Binder mutations against a flavodoxin

The target is flavodoxin from uncultured Dialister sp.: MKEKIGILYYSLSGHTKKIAEEIKAVTGGDLIPISTVKAYPADYEELVEKGQEEVEKGIMPALLDVPNLSSYTFLFAGSPTWWYTMAPAMKSFLSGGNLAGKKMAFFTTHEGWPGKGPSHMASLAKKGKALVQGEGLAVRFSGSRQVTPAEEVRSWAADVSE

The starting binder is: GKSELERIAEELKEEHKKKEDNIGGLYVKAFEDENGNKAFKVTYPKNIKGFSPRAQELLKQLKEYARKRNVSEIKEKEDYVELIVVVQ

Folding the sequences together gives this model.
Amino acid sequence: MKEKIGILYYSLSGHTKKIAEEIKAVTGGDLIPISTVKAYPADYEELVEKGQEEVEKGIMPALLDVPNLSSYTFLFAGSPTWWYTMAPAMKSFLSGGNLAGKKMAFFTTHEGWPGKGPSHMASLAKKGKALVQGEGLAVRFSGSRQVTPAEEVRSWAADVSE
Amino acid sequence: GKSELERIAEELKEEHKKKEDNIGGLYVKAFEDENGNKAFKVTYPKNIKGFSPRAQELLKQLKEYARKRNVSEIKEKEDYVELIVVVQ
């Protein structure tokens, strides 16, 4: 039976978006970006400190215009790695959504310190009664260069969504 | 000029510049402590194998230098370490 696939992601500067696009190329899924109502600071140090505070306190920022996802039978969810876990925007989505019965797979981006984002995302989704598919994927970048080969991303996406 | 500790900390900061999408890996912030001394907040994962060899060496040097001069404070977190180093 053919799944209706969504690819939901948070991306600040584009690494996670790029991986979502690679997953779309192999699965045909719909790209579903999420963002926060309140913008993060543009200044790098302010952003990093704000991010640390939110991760440590478990803050779940309000999300801007998340669409109705009820038609998707399979959902990829992707986040950059913030302070060794998922970004707070992704925590908001996974904690607040109607995930019960939905097949889900998780991916993150990182620059050499993958942390525990994929397992934390899977754990939240399981609490929401999602059907977690396979192991999550942590995709490595070095600056703008994707280090984890695109063929690895594609093989993973095909495998977990079959 | 700059002390050796300050030079190491600043090089470590430059070795690990602005992130594209990800934040909070190796992070160095300069600040002034309550006594007016220049200080550095350095955060790093408990497993540093994902960093460049130069970043690993700089972090090692920073920790050893600060330890020998008794100018550091360490806070262990679940997934990372927060090191405060004071320049004297």

All structures and binding effects described here are computed predictions, not laboratory measurements.

Q: Binder loop residue G25 hydrogen-bonds through its backbone to target Y84, while binder G50 grazes target E111, G112 and R140. Where does G25S/G50M land relative to the starting binder?

A: Above it in predicted binding, becoming the running best. Both new side chains rest against target W113. Covering that ring probably helps, though neither mutation can be credited alone.

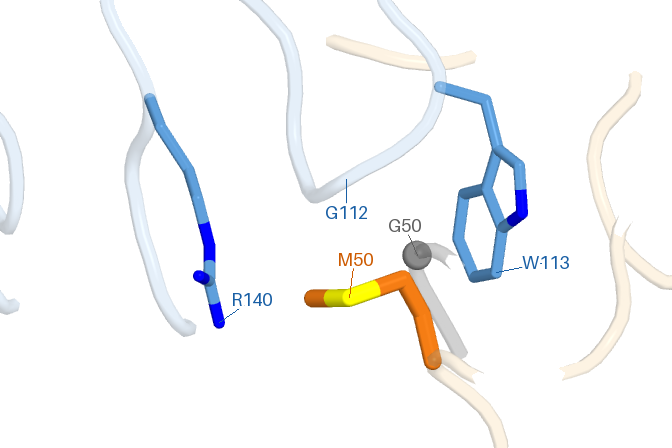
G50M near target G112, W113 and R140, with the old side chain gray, the new orange and target residues blue. Each close-up shows one of several predicted models, with close polar atoms joined by dashes; a bond that most other predictions lack is treated as absent in the text.

Q: Binder loop residue K77 forms a salt bridge with target E56. Does K77R damage binding?

A: It doesn't; predicted binding is stable. Arginine keeps the bridge, so either positive side chain seems adequate. The running best retains K77.

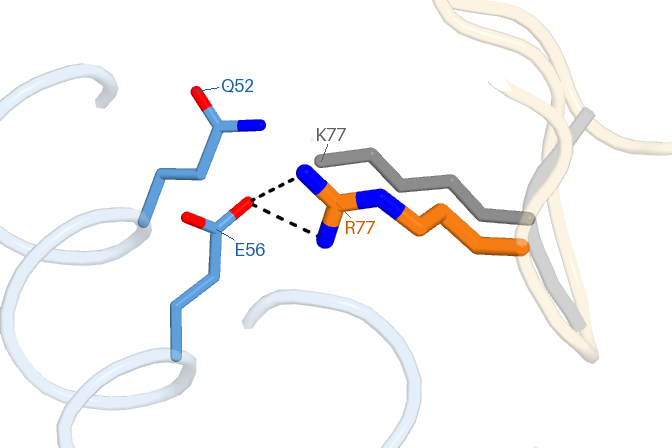
K77R near target Q52 and E56.

Q: Binder strand residue K29 lies against target E49. Is K29Y worse at binding than the running best?

A: Yes, it is predicted worse and is dropped. Tyrosine touches target E45 and E49, but losing a positive charge beside these acids may outweigh that contact.

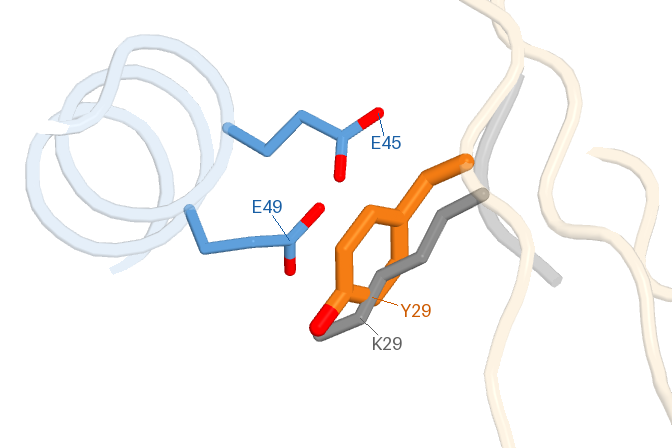
K29Y beside target E45 and E49.

Q: In a binder loop, D21 hydrogen-bonds to target S13, H15 and T109, and its neighbour N22 to the target backbone from E111 to W113. Is D21N/N22R predicted to be the better binder?

A: No, it is predicted worse and is set aside. Binder N21 only brushes target E111, while binder R22 meets target Y44, E111 and W113. The lost hydrogen-bond network is the likely cause, with each mutation's share unknown.

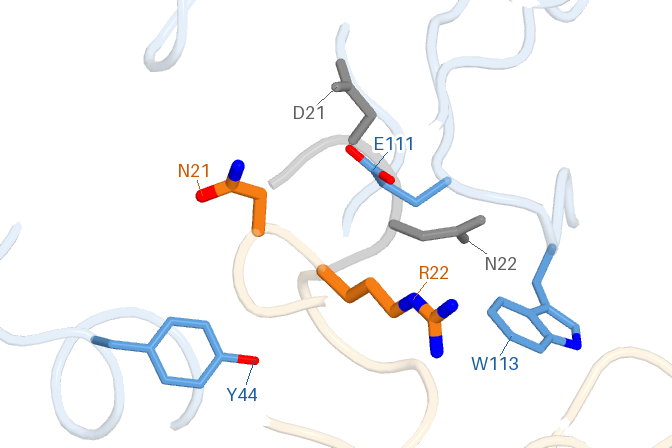
D21N/N22R near target Y44, E111 and W113, with the old binder laid onto the new pose.

Q: Binder loop residue N47 makes a backbone hydrogen bond to target W113. What does N47I do to complex formation?

A: It is predicted to leave it about unchanged, and is not kept. Isoleucine hardly reaches target W113, suggesting that the bond matters little.

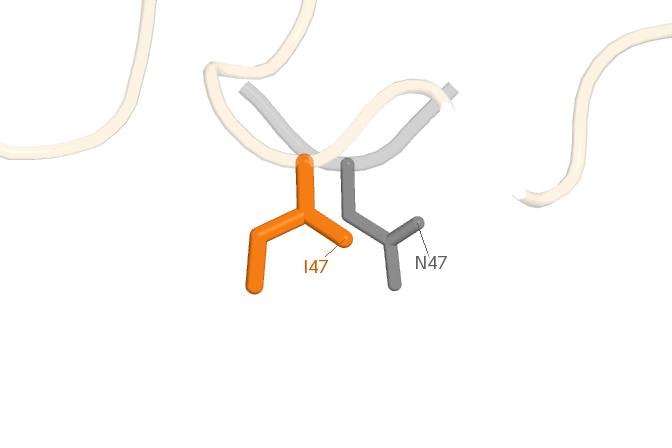
N47I, with no target residue close enough to draw.

Q: On the binder's strands, Y27 contacts target E45, V48 and E49, hydrogen-bonding to the last, and the binder's own Y44 skims target Y84. How does Y27E/Y44W alter recognition of the target?

A: Predicted recognition is essentially unchanged, so the running best stands. Binder E27 hydrogen-bonds to target Y44 and touches target V48 and W83, perhaps replacing what the ring supplied. Binder W44 remains marginal to the interface.

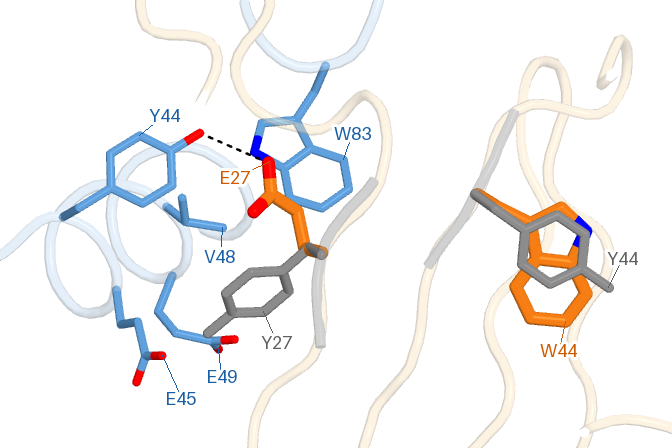
Y27E/Y44W with target Y44, E45, V48, E49 and W83.

Q: Binder D21 bonds to target S13, H15 and T109, while binder strand residue K41 pairs with target E49 and hydrogen-bonds to target Q52. Where does D21K/K41N land relative to the running best?

A: Far below it in predicted binding, and it is discarded. The candidate cannot be placed reliably on the target. Lysine may not fit the aspartate's polar site, and asparagine cannot form a salt bridge, but these effects are not separated.

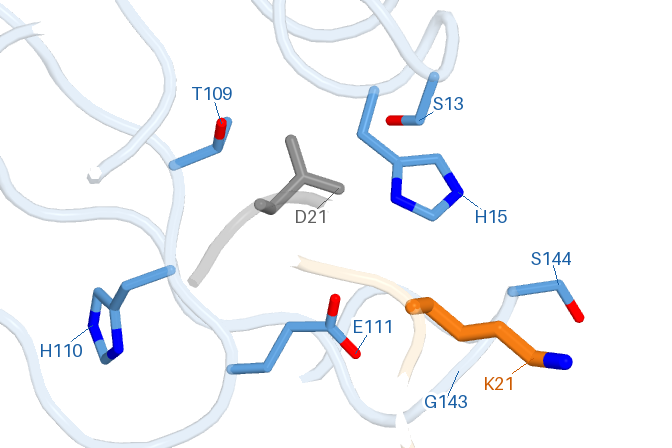
D21K laid onto the earlier design's pose, near target S13, H15, T109, H110 and E111.

Q: Binder N47 reaches target W113 through a backbone hydrogen bond. Does N47D damage binding?

A: It doesn't; modelled binding holds steady, and N47 stays. Aspartate, like isoleucine, makes only glancing contact with target W113, so this position appears tolerant.

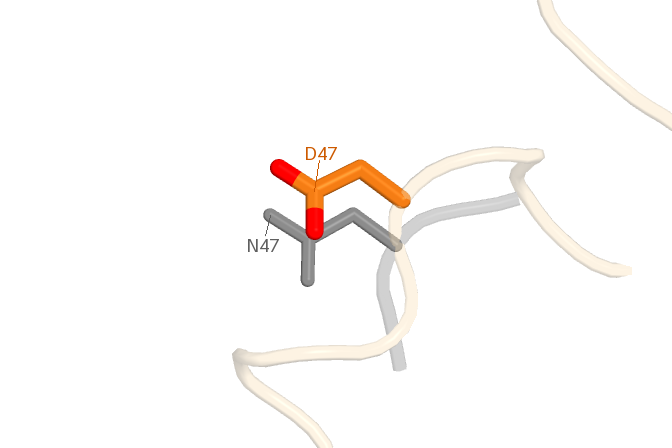
N47D, with no target residue within drawing range.

Q: Binder Y27 lies across target E45, V48 and E49. Is Y27R worse at binding than the running best?

A: Yes, it is predicted far worse and is rejected. No dependable bound arrangement emerges, so contacts cannot explain the loss. Nearby target acids evidently do not guarantee that arginine will suit a position.

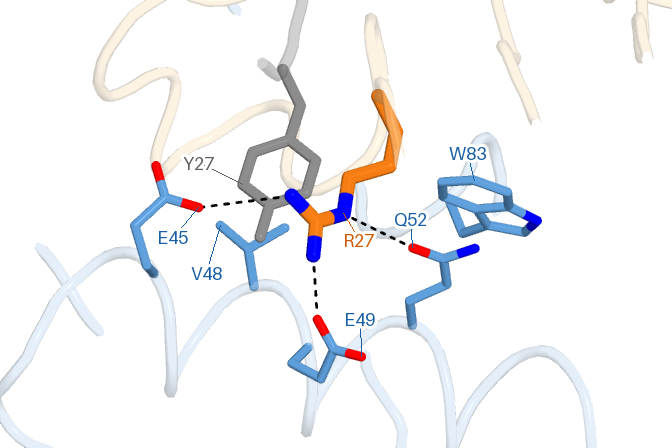
Y27R with target E45, V48, E49, Q52 and W83.

Q: Binder loop residue G24 lightly touches target V48, W83 and Y84, and binder Y27 bonds to target E49. Is G24N/Y27R predicted to be the better binder?

A: No, it is predicted far worse and is also dropped. Its placement is again uncertain. Since Y27R alone causes a large loss, G24N cannot be judged.

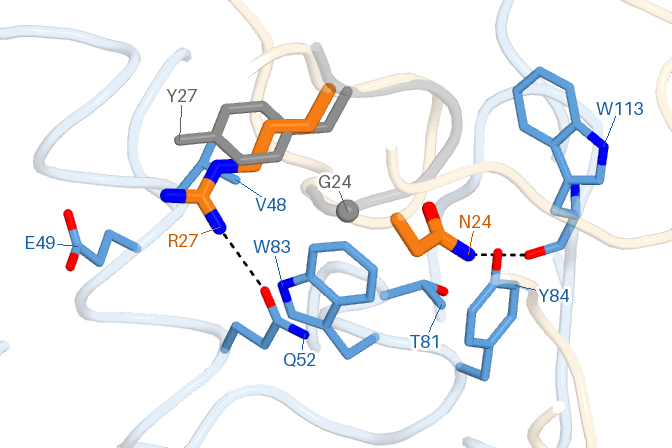
G24N/Y27R among target V48, E49, Q52, T81, W83, Y84 and W113.

Q: Binder loop residue I23 nestles against target L47, V48, W82 and W83, with backbone-to-backbone hydrogen bonds to target T81 and W83. What does I23L do to complex formation?

A: Complex formation is predicted to be favoured, and this candidate becomes the running best. Leucine keeps the backbone bonds and trades packing against target W83 for target Y44. Branching farther from the backbone probably fits this hydrophobic pocket better.

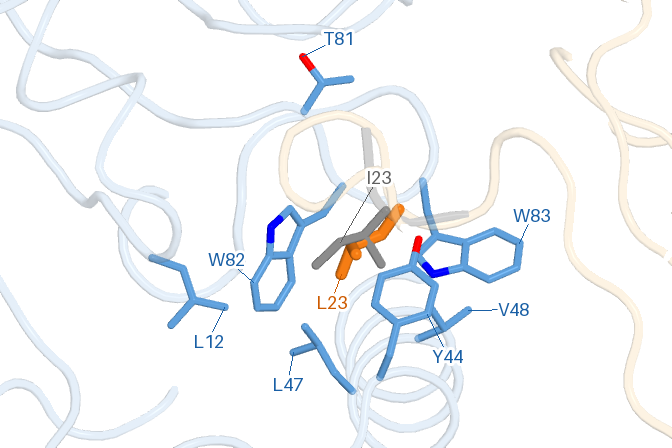
I23L among target Y44, L47, V48, T81, W82 and W83.

Q: Binder loop residue K18 leans on target Y44. How does K18L alter recognition?

A: Predicted recognition worsens, so K18 stays. Leucine still touches target Y44, but binder K19 and E20 lose their contacts with it, and E20 loses its backbone bond to target E111. The mutation may unsettle the surrounding loop.

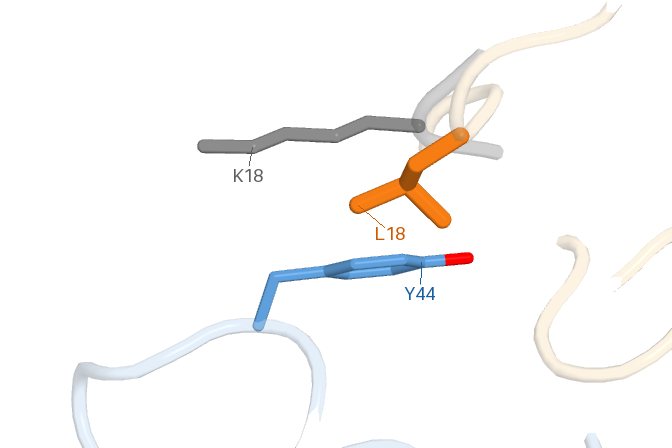
K18L beside target Y44.

Q: Binder loop residue E20 touches target S13 and Y44, and its backbone bonds to target E111. Where does E20F land relative to the running best?

A: On par in predicted binding, and it is not adopted. Phenylalanine keeps those contacts and adds target L47, while the salt bridge to target E49 passes from binder K41 to K29. Extra hydrophobic contact here seems to add little.

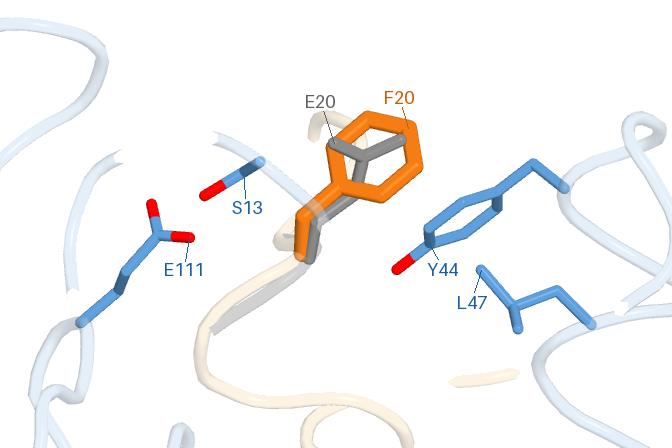
E20F near target S13, Y44, L47 and E111.

Q: In the running best, G24 makes a backbone hydrogen bond to target Y84, and binder loop residue E78 forms a salt bridge with target K116. Does G24M/E78A damage binding?

A: It does; predicted binding suffers greatly, and neither mutation is kept. Methionine presses against target V48 and W83, alanine makes no lasting contact, and binder E20 and D21 rearrange their contacts. Crowding of the loop, the lost bridge or both could be responsible.

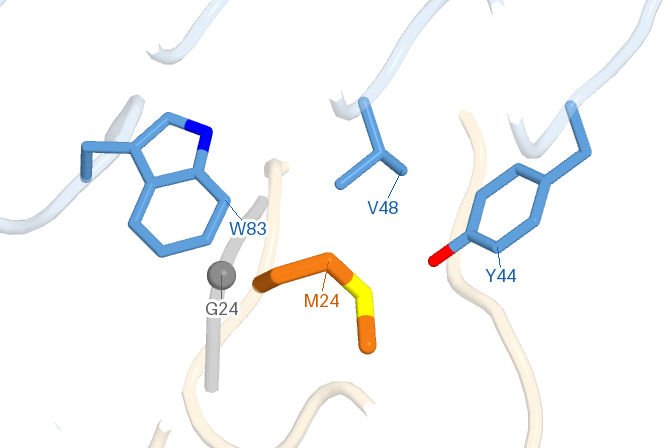
G24M near target Y44, V48 and W83.

Q: Binder strand residue E82 hydrogen-bonds to target Q52 and sits near the like charge of target E56. Is E82F worse at binding than the running best?

A: Yes, it is predicted far worse and is discarded. Phenylalanine finds no stable partner, binder K41 and Y80 lose their bonds to target Q52, and binder G24 loses its bond to target Y84. The glutamate probably supports a wider polar network.

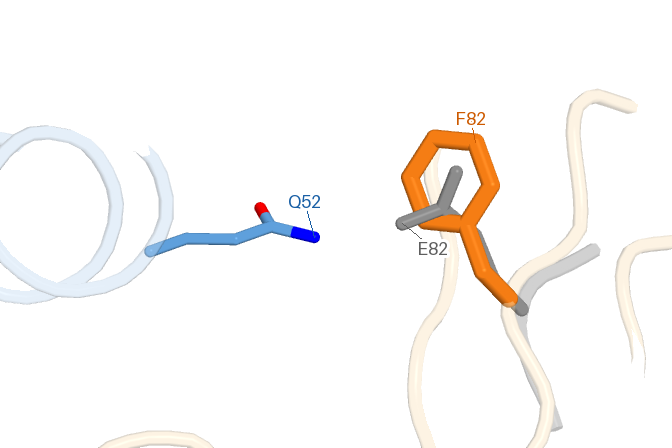
E82F beside target Q52.

The best design overall carries I23L/G25S/G50M and is predicted to bind better than the start, with a confidently modelled interface: GKSELERIAEELKEEHKKKEDNLGSLYVKAFEDENGNKAFKVTYPKNIKMFSPRAQELLKQLKEYARKRNVSEIKEKEDYVELIVVVQ

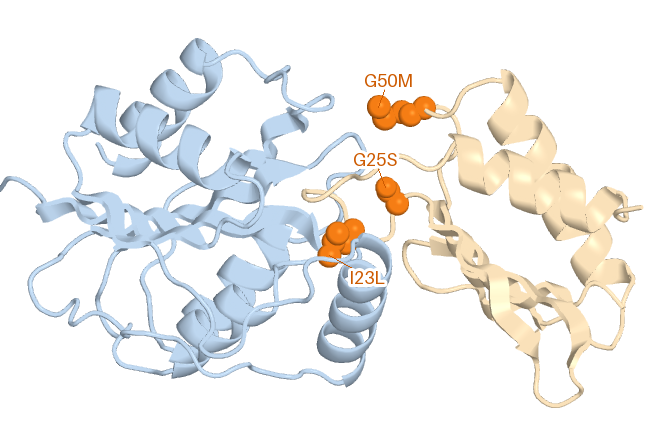
The final complex, with the target pale blue, the binder pale orange and side chains that differ from the start as orange spheres.

The predictions favour a binder loop with short polar D21 and N22 hydrogen-bonding to the target, followed by leucine at 23 in the pocket of target Y44, L47, V48 and W82. They also favour binder S25 and M50, tested only together, against target W113. Binder E82, K41 and Y80 supply polar partners for target Q52, while binder K77 and E78 offer complementary charges to target E56 and K116.

Binder positions 20, 47 and 77 tolerate the replacements tried, without predicted gain. The predictions argue against arginine at binder position 27, phenylalanine at 82, leucine at 18 and tyrosine at 29. They also favour keeping binder D21, N22, G24, K41 and E78, although that evidence comes only from paired mutations.